Client: The target is a bacterial MoaD/ThiS family protein: MKEVELRYVAHITDITGCLKERYRTDAATLRDLVEELDARYGGFREAFVDPATGQLRWNAMIYYRGRGEVPAAVVDLDRPLGDGAAVTFW

The starting design is a 73-residue minibinder: NSPGELSEELKRELRRIVEDKARENPDASKAELFKQAANFIMEVAEREGLSNEVLAQARDFIQEITEEVKRQQ

Structure prediction before any mutation:
Amino acid sequence: MKEVELRYVAHITDITGCLKERYRTDAATLRDLVEELDARYGGFREAFVDPATGQLRWNAMIYYRGRGEVPAAVVDLDRPLGDGAAVTFW
Amino acid sequence: NSPGELSEELKRELRRIVEDKARENPDASKAELFKQAANFIMEVAEREGLSNEVLAQARDFIQEITEEVKRQQ
Repeated sequence: MKEVELRYVAHITDITGCLKERYRTDAATLRDLVEELDARYGGFREAFVDPATGQLRWNAMIYYRGRGEVPAAVVDLDRPLGDGAAVTFW
Repeated sequence: NSPGELSEELKRELRRIVEDKARENPDASKAELFKQAANFIMEVAEREGLSNEVLAQARDFIQEITEEVKRQQ
């Protein structure tokens, strides 16, 4: 069980109805997290996953900030999700 | 410049970033161009506190410019 801070910007707030939330999850990767959020809110897979490549859509952005790390744009959805991370969906 | 509107200064900087990246690397993908400009605006948002409405406008603007630049190549 890990706890992360999820931040939502732009059109994503129309999906979630909130700007941010603290979220407890056993998701191992960002892909697993995206699938959980899609199940919870709908629309996340469509917004972030390119069905042709299985990776991030070219016009979408996920920012990942691990505990004690600098924030970085996500390239690989299969990257591990760390406890205490902040994840921004744009 | 109103707080709910993407400023002309930021639009100019976003366009310059995309255009400069495309010029420096003509093989850059739309994803690479988009990410370069997105990183800039998110850094500005962290520093200056941009509203969600401005960030939505910036996303749309960066997408438009990225498509425009790639169409010209």

How does it sit?

Consultant: Its second and third helices meet the target. Binder Lys30, Ala31, Phe34, Thr66 and Glu67 gather around target Trp58, while binder Ala38, Ile41, Met42 and Arg59 lie against target Trp90. Binder Asn52 reaches target Val9, Ala10 and Thr13. All structures and binding effects here are computed, not measured.

Client: The first round is A58W/R59E. Binder Ala58 grazes target Trp90; Arg59 rests on it and hydrogen-bonds to the target's Asn59 backbone.

Consultant: The pair is predicted to bind much worse than the start. The new tryptophan finds no steady partner, and Glu59 loses the backbone bond. Trp90 ends the target chain, so its carboxylate may repel glutamate.

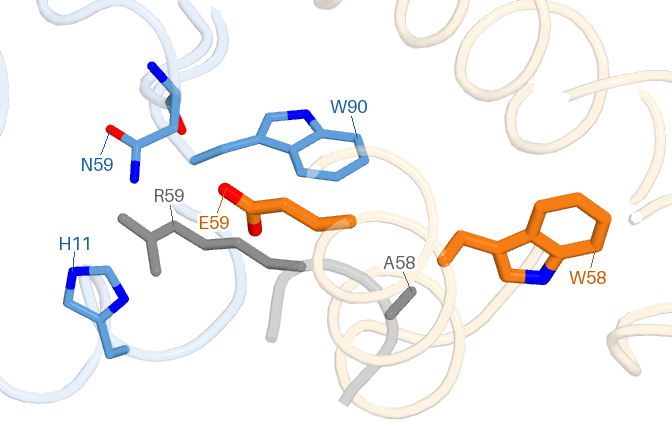
R59E and A58W near target His11, Asn59 and Trp90, with old side chains gray, new ones orange and target residues blue. Each close-up shows one of several predicted models, with close polar atoms joined by dashes; the text follows the consensus of the predictions, so the two can differ.

Client: What about A31I/E67L? Both original residues lean on target Trp58.

Consultant: That is a poorer predicted binder. Both replacements still touch Trp58, so the contacts leave the decline unexplained.

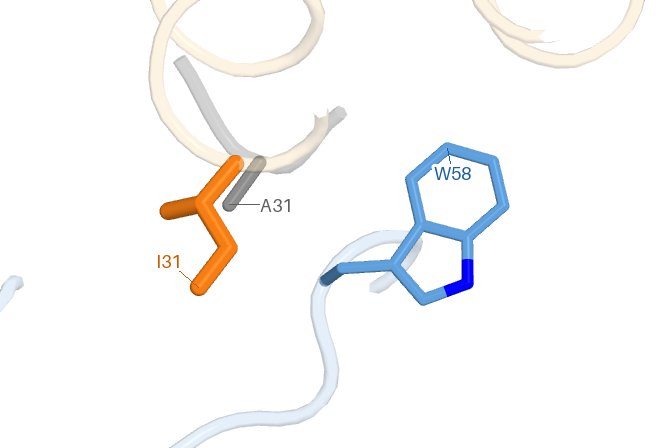
A31I beside target Trp58.

Client: And A31R/R59K, changing that same alanine and the arginine on target Trp90?

Consultant: This is predicted to bind better and becomes the current lead. Arg31 touches target Leu56 and Trp58 and hydrogen-bonds to the Arg57 and Ala60 backbones. Lys59 bonds to the target's Trp90 backbone instead of Asn59's. Either donor could help by satisfying exposed backbone oxygens.

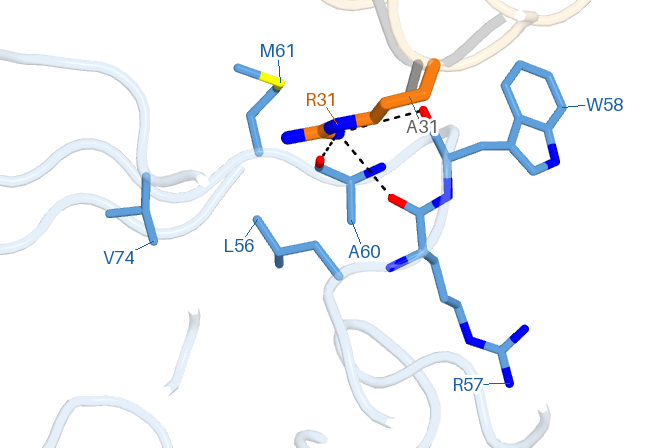
A31R with target Leu56, Arg57, Trp58 and Ala60.

Client: Next is R31N/A45D. Binder Arg31 holds that target loop, and Ala45 has no steady partner.

Consultant: The combination is predicted to be beneficial, so the current lead now carries Asn31, Asp45 and Lys59. Asp45 forms a salt bridge with target Arg7. Asn31 touches only target Trp58, but binder Lys35 now bonds to the Arg57, Trp58 and Ala60 backbones. The shorter residue may make room for it, though neither mutation is isolated.

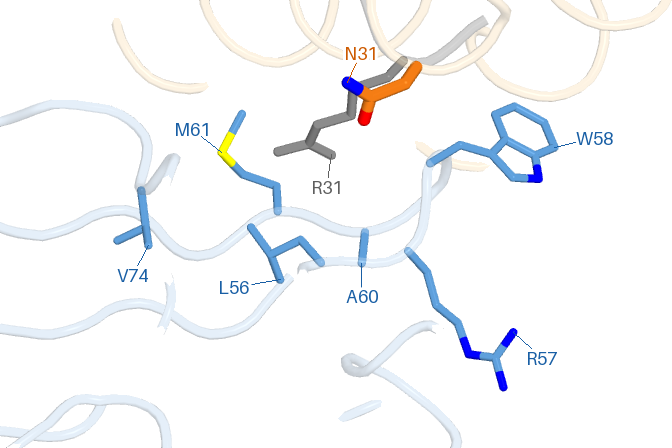
R31N with target Leu56, Arg57, Trp58 and Ala60.

Client: How does F34N/E46Y fare? Binder Phe34 covers target Trp58, Asn59 and Ala60, and Glu46 forms a salt bridge with target Arg65.

Consultant: It is a far poorer predicted binder than the current lead. Asn34 bonds to the target's Trp58 backbone, and Tyr46 lies against Arg65. That probably fails to repay the lost aromatic surface and charge pair.

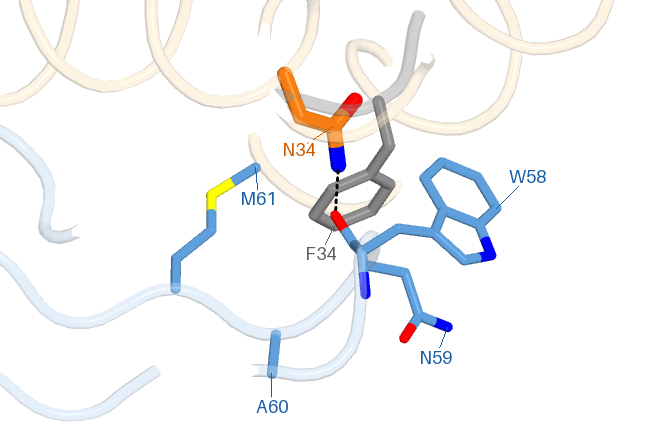
F34N with target Trp58, Asn59, Ala60 and Met61.

Client: Take D45H/L55F. Binder Asp45 pairs with target Arg7; Leu55 touches target Val9 and bonds to Trp90 through its own backbone.

Consultant: Together they are predicted to be strongly deleterious. His45 loses the salt bridge. Phe55 adds target Ala10 and Trp90 to its packing, but binder Met42 leaves Trp90, possibly reflecting crowding.

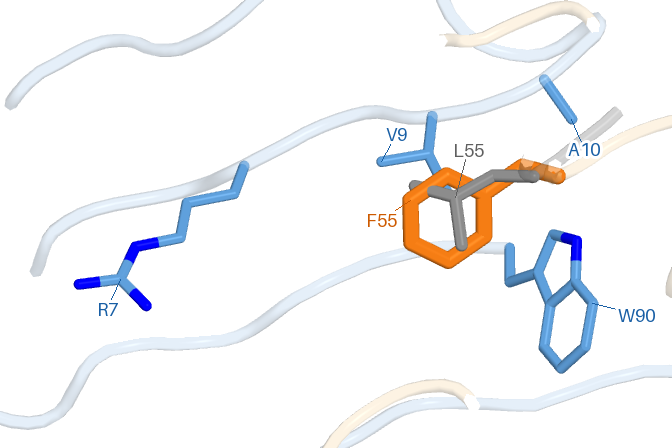
L55F with target Arg7, Val9, Ala10 and Trp90.

Client: And L50E/A58R? Binder Leu50 only brushes target Arg7, as Ala58 does Trp90.

Consultant: That design is predicted to bind far worse. Glu50 forms no salt bridge, the new arginine has no steady partner, and binder Asn52 loses its bond to target Thr13. The charges may disturb the binder's own packing.

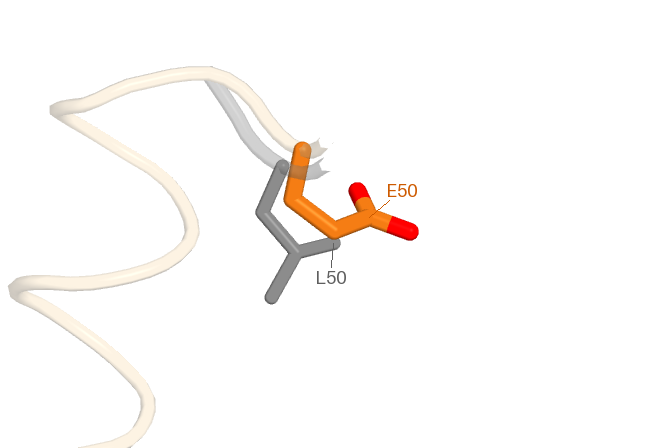
L50E, with no target residue close enough to be drawn.

Client: What of K35E/E46G? Binder Lys35 bonds to the target's loop backbone, and Glu46 pairs with target Arg65.

Consultant: It is predicted to bind worse. Glu35 settles against target Met61 and Ala73, unable to donate those hydrogen bonds, and Gly46 loses the salt bridge. Glycine may also loosen the helix.

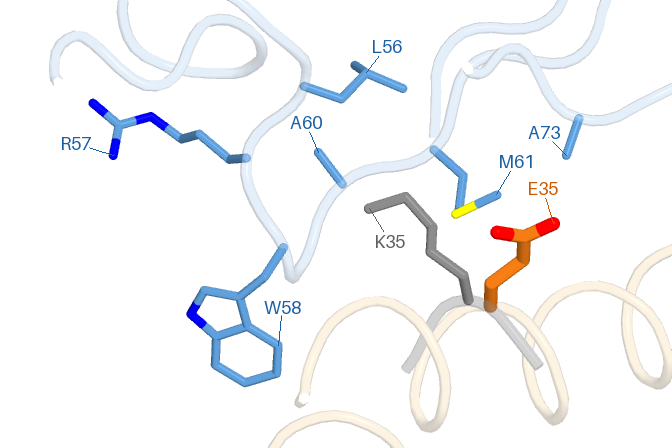
K35E with target Arg57, Trp58, Ala60, Met61 and Ala73.

Client: Then M42F/A58R. Binder Met42 spans target Met61, Tyr63 and Trp90, which Ala58 just skims.

Consultant: The result is a much poorer predicted binder. Phe42 keeps those partners and adds target Thr88, but binder Ile41 loses Trp90; the arginine hardly reaches it. A rigid ring may fit badly, although A58R also appears in another large decline.

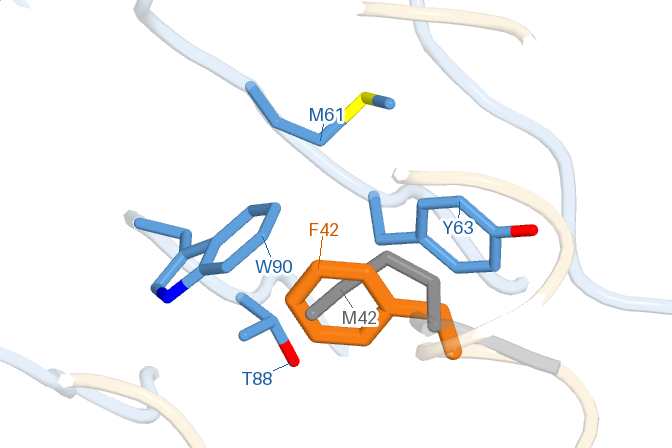
M42F with target Met61, Tyr63, Thr88 and Trp90.

Client: How about F34R/K59R? Binder Phe34 lies on the target's Trp58 loop, and Lys59 bonds to the target's Trp90 backbone.

Consultant: The pair is predicted to be highly deleterious. Arg59 bonds to target Asn59 and Trp90. Arg34 bonds to the target's Trp58 and Ala60 backbones, while binder Lys35 loses its hold on that loop, suggesting competition for the same oxygens.

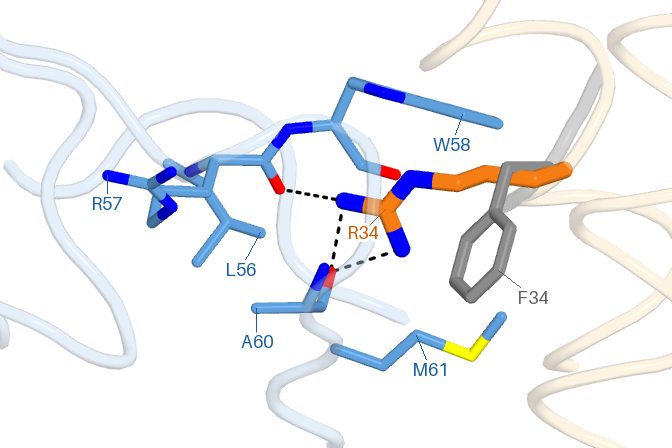
F34R with target Trp58, Ala60 and Met61, the old binder laid onto the new pose.

Client: Consider E43D/Q63P. Binder Glu43 grazes target Tyr63; Gln63 touches target Trp58 and Asn59, hydrogen-bonding to the latter.

Consultant: This is predicted to bind much worse. Asp43 has no steady contact. Pro63 keeps the packing but loses the bond, and binder Lys35 loses its loop bonds too. Proline probably distorts the helix.

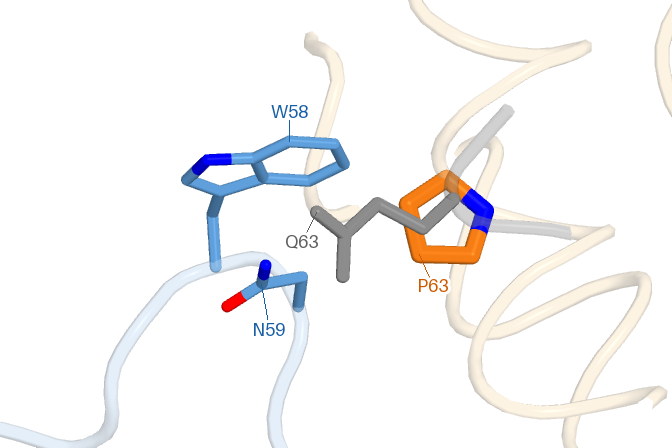
Q63P with target Trp58 and Asn59.

Client: And K30L/Q63V? Binder Lys30 rests on target Trp58, as does Gln63 while bonding to Asn59.

Consultant: Here we get a poorer predicted binder. Both replacements touch Trp58, but Val63 loses target Asn59 altogether. As with proline, the missing polar side chain may matter.

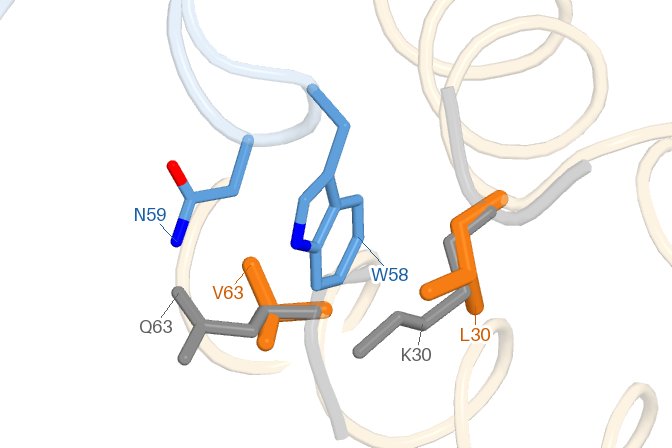
Q63V and K30L with target Trp58 and Asn59.

Client: What does K30R/F34L do? Both binder residues touch target Trp58, and Phe34 extends to Asn59 and Ala60.

Consultant: It is predicted to bind far worse. Arg30 stays on Trp58, while Leu34 trades target Ala60 for Met61, and binder Lys35 loses its bonds to Arg57 and Trp58. Phenylalanine's shape may matter beyond its hydrophobicity.

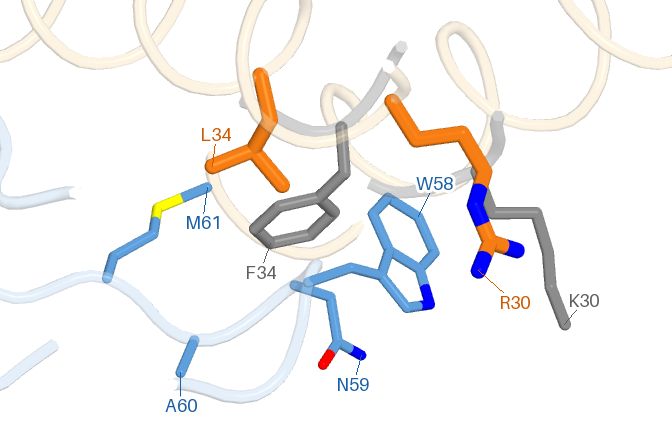
F34L and K30R with target Trp58, Asn59, Ala60 and Met61.

Client: Next, E46R/N52P. Binder Glu46 pairs with target Arg65. Asn52 touches target Val9 and Leu19 and bonds to Thr13 and the Ala10 backbone.

Consultant: These mutations are predicted to be severely deleterious together. Arg46 only brushes target Pro71, and Pro52 barely reaches Ala10. Losing a salt bridge and a hydrogen-bonded anchor at once is the likely cost.

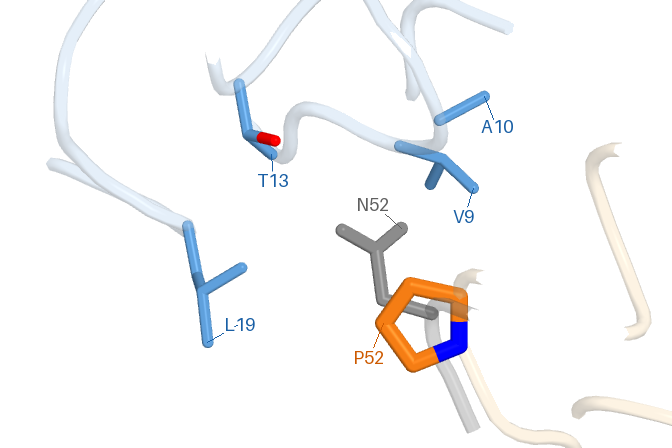
N52P with target Val9, Ala10, Thr13 and Leu19.

Client: And N31A/K59I? Binder Asn31 touches target Trp58, and Lys59 lies on Trp90 and bonds to its backbone.

Consultant: That variant is predicted to bind worse. Both packing contacts survive, but Ile59 cannot make the bond, and binder Lys35 releases the target loop. Either polar loss could be responsible.

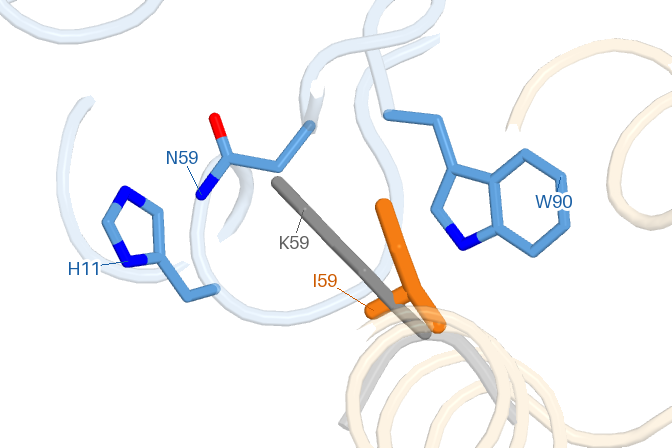
K59I with target His11, Asn59 and Trp90.

Client: What about K35V/K59Q, replacing the lysines bonded to the target's Trp58 loop and Trp90?

Consultant: It is a far poorer predicted binder. Val35 merely grazes target Ala73, whereas Gln59 bonds to the target's Asn59 and Trp90 backbones. The lost loop bonds are a plausible cause, though both positive charges also disappear.

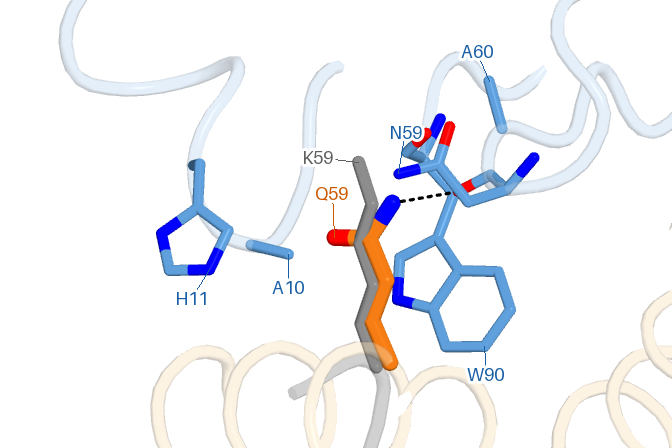
K59Q with target Ala10, His11, Asn59, Ala60 and Trp90.

Client: Take K30E/A56V. Binder Lys30 sits on target Trp58, and Ala56 on target Ala10.

Consultant: The pair is predicted to be deleterious. Glu30 keeps Trp58, and Val56 adds target His11, so the contacts offer no clear reason. Valine's weaker preference for helices might contribute.

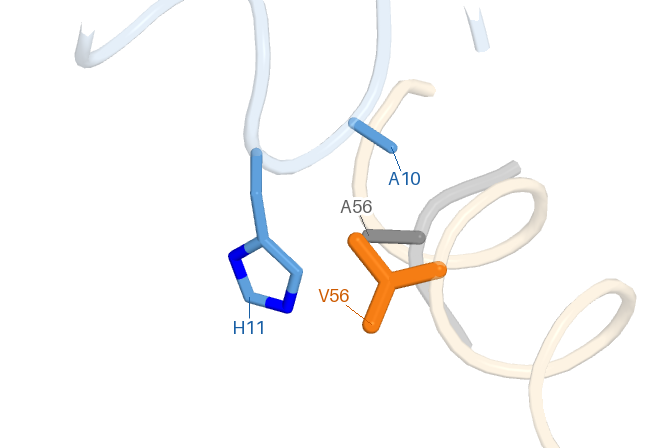
A56V with target Ala10 and His11.

Client: And N31V/N52Y? Binder Asn31 touches target Trp58, and Asn52 bonds to target Ala10 and Thr13.

Consultant: This is predicted to bind much worse. Val31 stays on Trp58. Tyr52 packs against target Val9 and Leu19 but loses both hydrogen bonds, as proline does, suggesting this spot suits a compact amide.

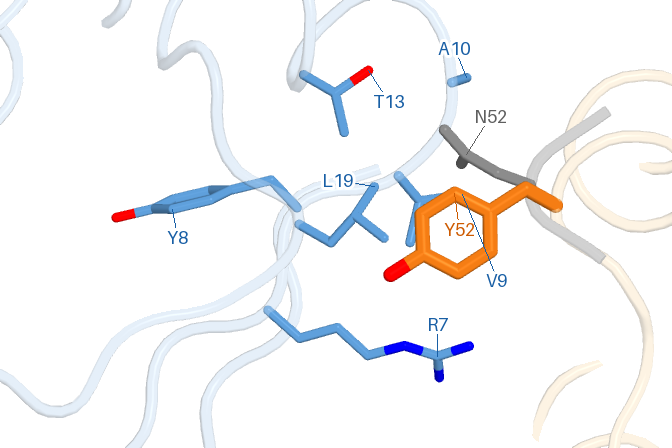
N52Y with target Val9, Ala10, Thr13 and Leu19.

Client: Which design is best overall?

Consultant: The lead from round four, carrying A31N/A45D/R59K. It is predicted to bind far better than the start, and its modelled interface is confident.

Its sequence is: NSPGELSEELKRELRRIVEDKARENPDASKNELFKQAANFIMEVDEREGLSNEVLAQAKDFIQEITEEVKRQQ

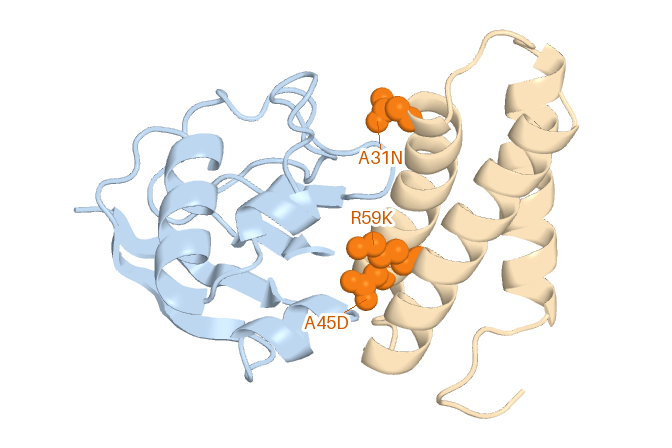
The final complex, with the target pale blue, the binder pale orange and side chains that differ from the start as orange spheres.

Client: So what does this target want from a binder?

Consultant: The predictions favor packing around target Trp58 and Trp90, with aromatic Phe34 on the first and flexible Met42, alongside Ala38 and Ile41, on the second. They favor lysines at binder positions 35 and 59 to meet target backbone, and acids at 45 and 46 facing target Arg7 and Arg65. Amides suit binder positions 52 and 63, bonding to target Ala10, Thr13 and Asn59, with Asn31 beside Trp58.

Since mutations come in pairs, each preference is an inference. The predictions argue against helical prolines, bulky residues at binder positions 55 and 58, and trading polar anchors for extra hydrophobic contact.